# A minibinder for a chromo domain-containing protein

The site on this eukaryotic chromo domain-containing protein poses a mixed chemical problem. Its largely helical surface sets aromatic and aliphatic side chains among charged ones, so a binder must cover greasy patches without stranding the polar groups between them. Every statement about binding here is inferred from predicted structures, and nothing was measured.

Target sequence: MAGAAVENGGEDKRAAEGGMNADESPYSEGDRVMIPLHSLIYEAKIEKSAFDSKNGWKYFVHYMGWNKKYDEWMPYASLKKFDDSVKLTKPRQQGAQQKKRKREVSDEDFENMCKISLPTLMKNKLVEEWDAITRDGKLIDLPKTKEATVGQILAQFEELVESREPWPEICSGLKGYFNKTLKTMLLYPQEREQADKLLKGKTLPSDVYGAEHLVRLFLKLPAILPYTNLNEESLVALVARLQSIVTFIKEQAATLYDEL

Starting binder, 86 residues: MRFRRFFRFFFDDDDDDFNFPRFMRHLLKLFVETFLEYYEYYRRKGKENGESGDEFLEKLEKLFEEFLDLQEDFHKFAFYFYRVLN

Structure prediction before any mutation:
Amino acid sequence: MAGAAVENGGEDKRAAEGGMNADESPYSEGDRVMIPLHSLIYEAKIEKSAFDSKNGWKYFVHYMGWNKKYDEWMPYASLKKFDDSVKLTKPRQQGAQQKKRKREVSDEDFENMCKISLPTLMKNKLVEEWDAITRDGKLIDLPKTKEATVGQILAQFEELVESREPWPEICSGLKGYFNKTLKTMLLYPQEREQADKLLKGKTLPSDVYGAEHLVRLFLKLPAILPYTNLNEESLVALVARLQSIVTFIKEQAATLYDEL
Amino acid sequence: MRFRRFFRFFFDDDDDDFNFPRFMRHLLKLFVETFLEYYEYYRRKGKENGESGDEFLEKLEKLFEEFLDLQEDFHKFAFYFYRVLN
């Protein structure tokens, strides 16, 4: 075996195994690392390290150029050795000095700012679905056709809008939220068994579910968006973009919704 | 086990050494609402089917495990939106 050739090609395998040696931390305080998050790669600095006998080494990282409130513990396997050749994601330089001119706004006013208006068609579908699923024992037929999955809905939307920032990032983030929240927040209990059967392995909810379930996420977002630490301007901009996605789904409802 | 820790964590929500952002607290509130719907449904269906208490608790524990995994990731998703818009 050619152990000398392992530094770059074998690092991912060794990284997964190497983080379990309590006597030798793979990273030191102050080291620069790369952290992949979704489709983006961020530069970070190691602030602290700790060893857990179950999970191996973990590191408290600071994302370079970002507020320290985003500092977090990361497992060894989530880090990559810093590489100058990789395109890194930098924060936008906006709005910091305008914090002091921001008027005091009550939580109720922020919640009103985050209101996402659902068209009557969608509200009616939600009520029909609730009634059919919780009272009549019906289920939405899954998996959705390929063109009607959440992933494809968002991809179709991205083709219709200008492909400049921030649309790809917003759609990717929304898809990520959907994938993480479907089983815990977006399903009626009657739908749980179906989800357990369909979401085995690495199958993502966004490849199985469609508009019916995506709209349920839009119902929950207004209750959490005010508390994201986004400033007022950014929050208004995000809500407007989410509203555009809702409008797209309404316009395509005949092809995106199944009948119960 | 993790179910018990989750409830202790939730009910100590005014603790300053509790490094859980306000966003995550409201997300937990939404999860609790979902959990109560699941609790009632599984309890009722389990009685109809003769399900043991252990089977009932296993279903609730699975839901909590999935939420706890989600909790670790929600900070990243909020951060992702923040980075895009700021």

The binder meets the target with its second and third helices. Each step mutates the template, meaning the best design so far, and is judged against it.

## Tyr41→Thr

With Tyr41→Thr, predicted binding deteriorates, and the template stays. Binder Tyr41, in helix 2, rests against target Pro189 and Gln190, whereas the variant cannot be placed reliably. A short, branched threonine probably cannot replace the broad face that a ring offers a proline.

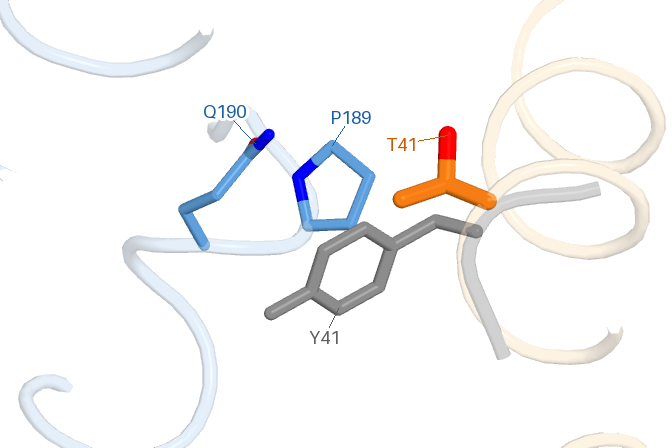
Tyr41→Thr, laid onto the template's pose beside target Pro189 and Gln190, with the old side chain gray, the new one orange and target residues blue. In every panel, a dashed line is a polar contact in that particular model; the text counts only contacts that most of the models share.

## Thr34→Arg + Tyr38→Leu + Phe74→Thr

The Thr34→Arg + Tyr38→Leu + Phe74→Thr variant looks like a far better binder in the prediction, and becomes the template. In helix 2, Thr34 only grazed the target, while Arg34 hydrogen-bonds to the backbone of target Thr184 and Leu187 and leans on Met185. Binder Leu38 gives up the tyrosine's bond to that Leu187 backbone and its contact with target Tyr188, but still covers Pro189 and Arg192. In helix 3, Thr74 keeps contact with target Tyr177 and adds a hydrogen bond to it.

The pose shifts, and binder Tyr42 gains a hydrogen bond to target Arg192. Better-satisfied polar groups may explain the gain, but no single mutation can be credited.

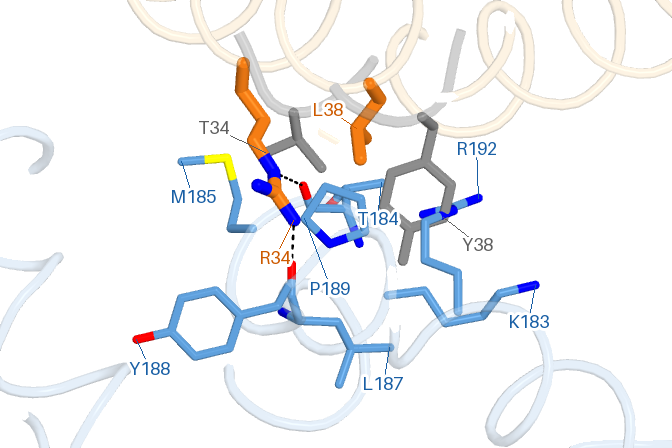
Tyr38→Leu and Thr34→Arg near target Thr184, Met185, Leu187, Pro189 and Arg192.

## Ala78→Gln

Ala78→Gln likely makes the binder looser, and is dropped. The helix 3 alanine sits against target Thr228, while glutamine reaches Trp66 instead. The binder shifts, parting its Thr74 from target Tyr177 and its Phe77 from target Leu221. The longer side chain seems to unseat its neighbours.

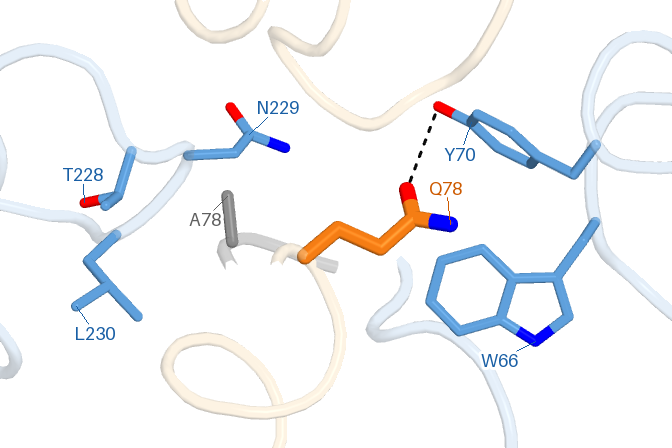
Ala78→Gln among target Trp66, Tyr70, Thr228 and Leu230.

## Leu27→Arg + Leu38→Met + Leu70→Ile

The computed verdict on Leu27→Arg + Leu38→Met + Leu70→Ile is much worsened binding, so none is kept. The three leucines covered target Tyr227, Pro189 with Arg192, and Thr181 with Met185, respectively. The variant has no dependable placement. A charge at binder position 27 or altered shape at the other two could be responsible.

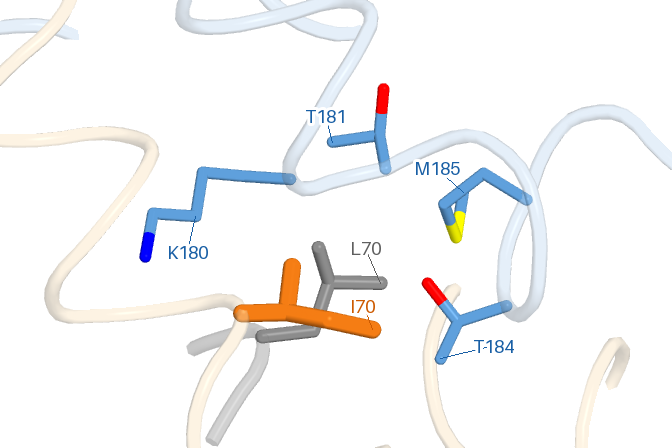
Leu70→Ile beside target Lys180, Thr181, Thr184 and Met185.

## Tyr82→Asn

As a result of Tyr82→Asn, predicted affinity increases, and the mutation joins the template. The helix 3 tyrosine lay against target Trp66, Tyr70 and Leu230, while asparagine only brushes Trp66, Asn229 and Leu230. These lighter contacts do not explain the gain, though a smaller polar residue may fit more easily beside the target's loop.

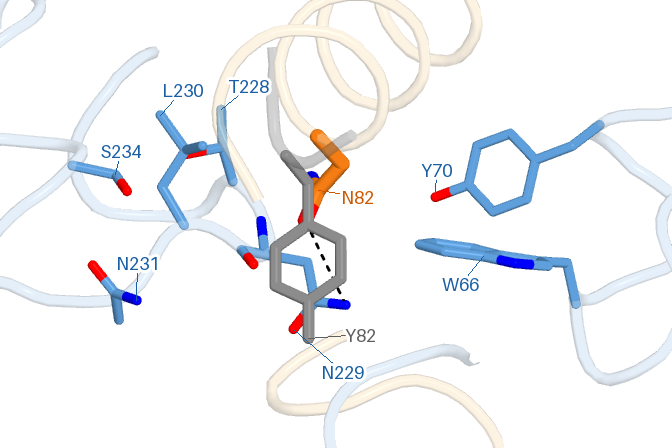
Tyr82→Asn near target Trp66, Tyr70, Asn229 and Leu230.

## Leu30→Val + Leu85→Ala + Asn86→Gly

Carrying Leu30→Val + Leu85→Ala + Asn86→Gly, the binder is probably far weaker, and the template stands. Binder position 30 makes little contact in either form. Near the C-terminus, Leu85 covered target Ser234 and Leu238, while Asn86 met target Arg92 and hydrogen-bonded to Ser234. Alanine and glycine keep only glancing contacts, and the pose moves. Stripping this end is a plausible cause, though untested alone.

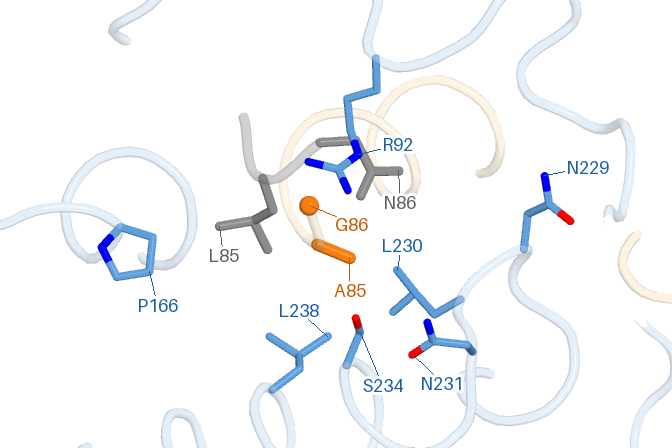
Leu85→Ala and Asn86→Gly near target Arg92, Leu230, Ser234 and Leu238.

## Leu85→Met

With Leu85→Met, predicted binding improves, and the mutation is carried forward. Methionine retains target Leu238 and trades Ser234 for Leu230 and Ala237, so its flexible chain may fit this hydrophobic patch better. The pose also adjusts, bringing binder Phe23 onto target Phe110 and Pro226, and binder Met24 onto target Tyr227. The benefit need not be purely local.

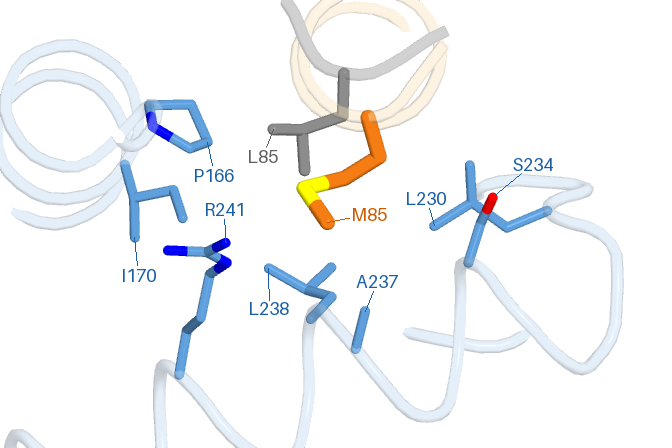
Leu85→Met among target Leu230, Ser234, Ala237 and Leu238.

## Phe23→Trp + Phe77→Tyr + Asn82→Gly

The Phe23→Trp + Phe77→Tyr + Asn82→Gly variant looks like a much worse binder in the model, and is set aside. As the pose shifts, binder residue 23 leaves target Phe110 and Pro226 for Tyr227. Binder residue 77 keeps target Tyr177 but exchanges Leu221, Ile224 and Leu225 for Gly176 and Lys180, perhaps because its new hydroxyl is costly to bury. Binder Asn82, which in this template hydrogen-bonds to the backbone of target Thr228 and Asn229, loses those bonds as glycine. Any of these could contribute.

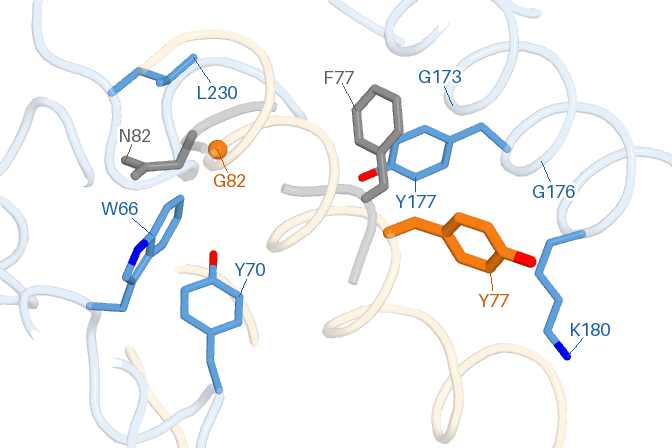
Phe77→Tyr and Asn82→Gly near target Trp66, Tyr177, Lys180 and Leu230.

## Tyr41→Met

Tyr41→Met likely makes the binder far looser, and is not retained. The tyrosine still lies on target Pro189 and Gln190, and without it the model again finds no trustworthy arrangement. Since a long nonpolar chain fares poorly as well as a short polar one, the flat ring is probably what matters.

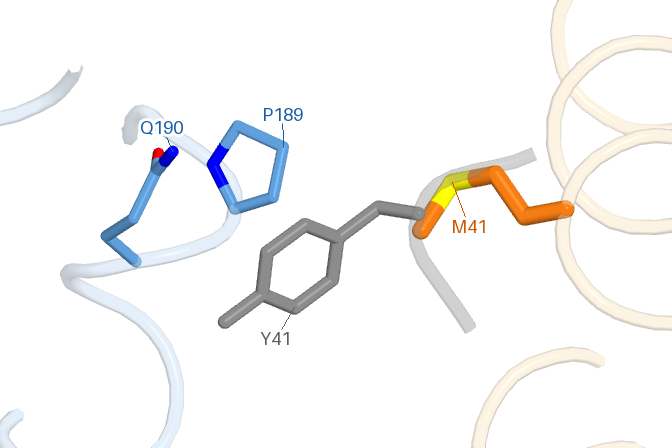
Tyr41→Met, laid onto the template's pose beside target Pro189 and Gln190.

## Phe23→Tyr + Arg34→Glu + Phe79→Arg

For Phe23→Tyr + Arg34→Glu + Phe79→Arg, the computed verdict is sharply worsened binding, and the template is unchanged. Binder residue 23 moves from target Phe110 and Pro226 to Leu37 and Glu72, indicating a rearranged complex. Binder Glu34 forms a salt bridge with target Lys220 but cannot donate the arginine's backbone hydrogen bonds. Binder Arg79 merely skims target Asn229, where phenylalanine met Tyr63 and Tyr70. The new charge pair apparently cannot offset the combined losses.

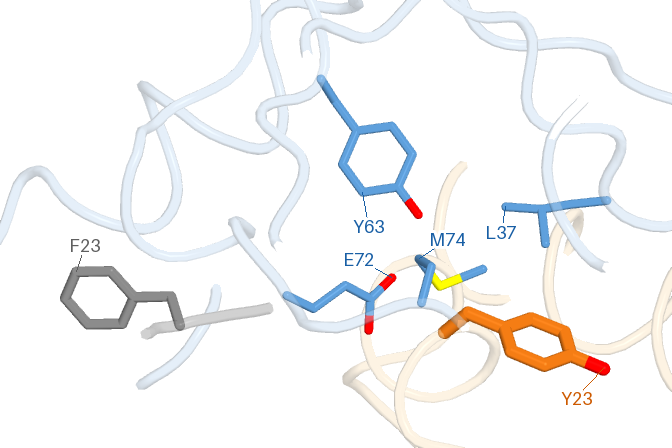
Phe23→Tyr, with the old binder laid onto the new pose, near target Leu37, Tyr63, Glu72 and Met74.

## Phe23→Leu

After Phe23→Leu, predicted affinity roughly holds, and the template keeps phenylalanine. Leucine preserves the contacts with target Phe110 and Pro226 and adds Glu111. This patch seems content with nonpolar bulk, aromatic or not.

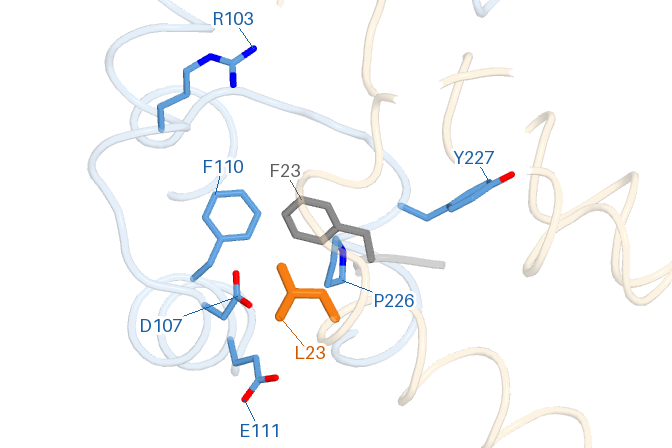
Phe23→Leu beside target Phe110, Glu111 and Pro226.

## Tyr80→Phe

Carrying Tyr80→Phe, the binder is probably much weaker, so tyrosine stays. Both rings at this helix 3 position contact target Glu169 and Gly173, but only tyrosine hydrogen-bonds to the Glu169 backbone. The pose shifts without the hydroxyl, suggesting that this bond helps hold the helix in register.

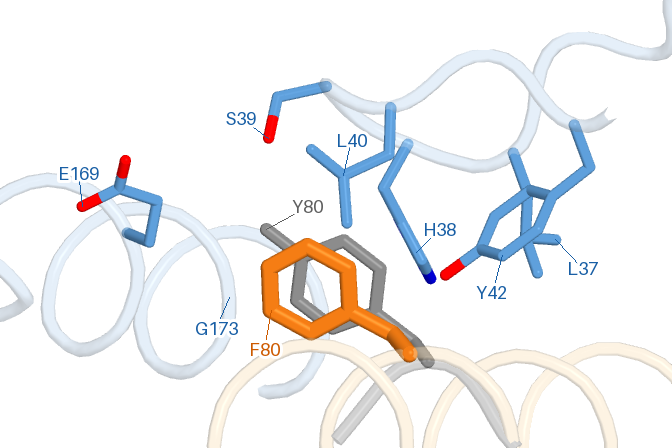
Tyr80→Phe near target Tyr42, Glu169 and Gly173.

## Arg22→Lys + Met24→Asn + Tyr80→Phe

With Arg22→Lys + Met24→Asn + Tyr80→Phe, predicted binding deteriorates, and all three are discarded. Binder residue 22 loses target Asp107 and only grazes Gln98. Binder Asn24 stays on target Tyr227 and adds a bond to its backbone. Binder Phe80 again lacks the hydroxyl's bond, and now moves to target Leu37, His38, Tyr42 and Trp66. The decline is milder than with Tyr80→Phe alone, but the shifted pose obscures which companion softens it.

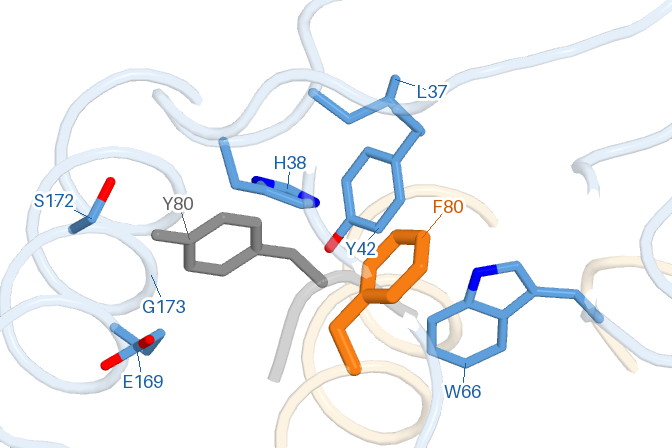
Tyr80→Phe near target Leu37, His38, Tyr42, Trp66 and Glu169.

## Leu70→Ser

The Leu70→Ser variant looks like a far worse binder computationally, and the leucine remains. From helix 3 it spans target Thr181, Thr184 and Met185, whereas the serine variant has no convincing docked position. Serine is probably too small and polar to cover that methionine and the threonine methyl groups.

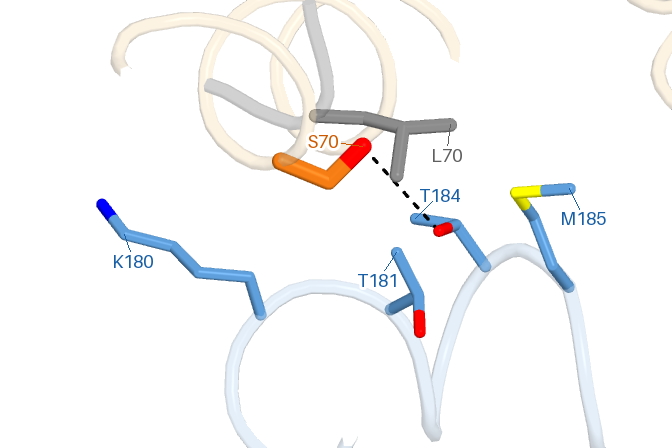
Leu70→Ser beside target Thr181, Thr184 and Met185.

## Leu27→Ala + Arg34→Lys + Ala78→Gly

Leu27→Ala + Arg34→Lys + Ala78→Gly likely makes the binder much looser, and is not adopted. Binder Ala27 loses target Ile224 and hardly reaches Tyr227. Binder Lys34 touches target Met185 and keeps the backbone bond to Leu187, but not to Thr184. Binder Gly78 trades contact with target Tyr227 and Thr228 for a backbone bond to Asn229. The pose shifts, and the blame cannot be divided.

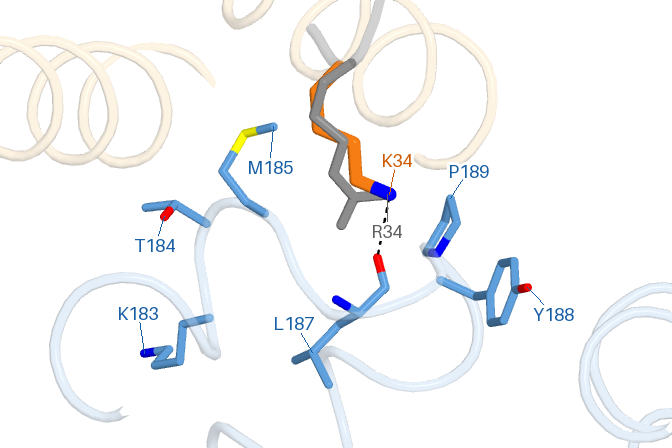
Arg34→Lys near target Thr184, Met185 and Leu187.

## The resulting design

The best design carries Thr34→Arg + Tyr38→Leu + Phe74→Thr + Tyr82→Asn + Leu85→Met. It is predicted to bind far better than the start, with a confidently modelled interface.

Final sequence: MRFRRFFRFFFDDDDDDFNFPRFMRHLLKLFVERFLELYEYYRRKGKENGESGDEFLEKLEKLFEEFLDLQEDTHKFAFYFNRVMN

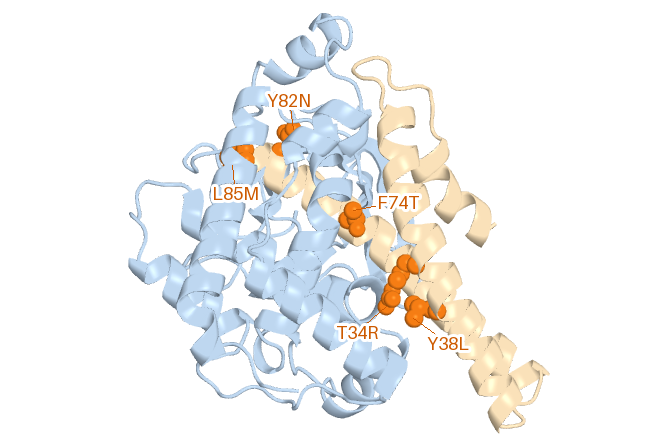
The whole final complex, with the target pale blue, the binder pale orange and side chains that differ from the start as orange spheres.

## What this target wants

The predictions favor three binder residues most clearly: Tyr41 laying a ring on target Pro189, Leu70 covering target Thr181, Thr184 and Met185, and Tyr80 bonding to the backbone of target Glu169. They also favor small alanine at binder position 78, asparagine over tyrosine at 82, and methionine over leucine at 85. Position 23 accepts phenylalanine or leucine.

With support only from combined mutations, they favor binder Arg34 donating hydrogen bonds to the target backbone, Thr74 bonding to target Tyr177, and nonpolar Leu27, Leu38 and Phe77 on the target's greasy patches.

The modelled results argue against replacing the binder's ring at 41, making 70 small and polar, crowding 78 or removing the hydroxyl at 80. Less certainly, they also argue against trimming the C-terminal side chains.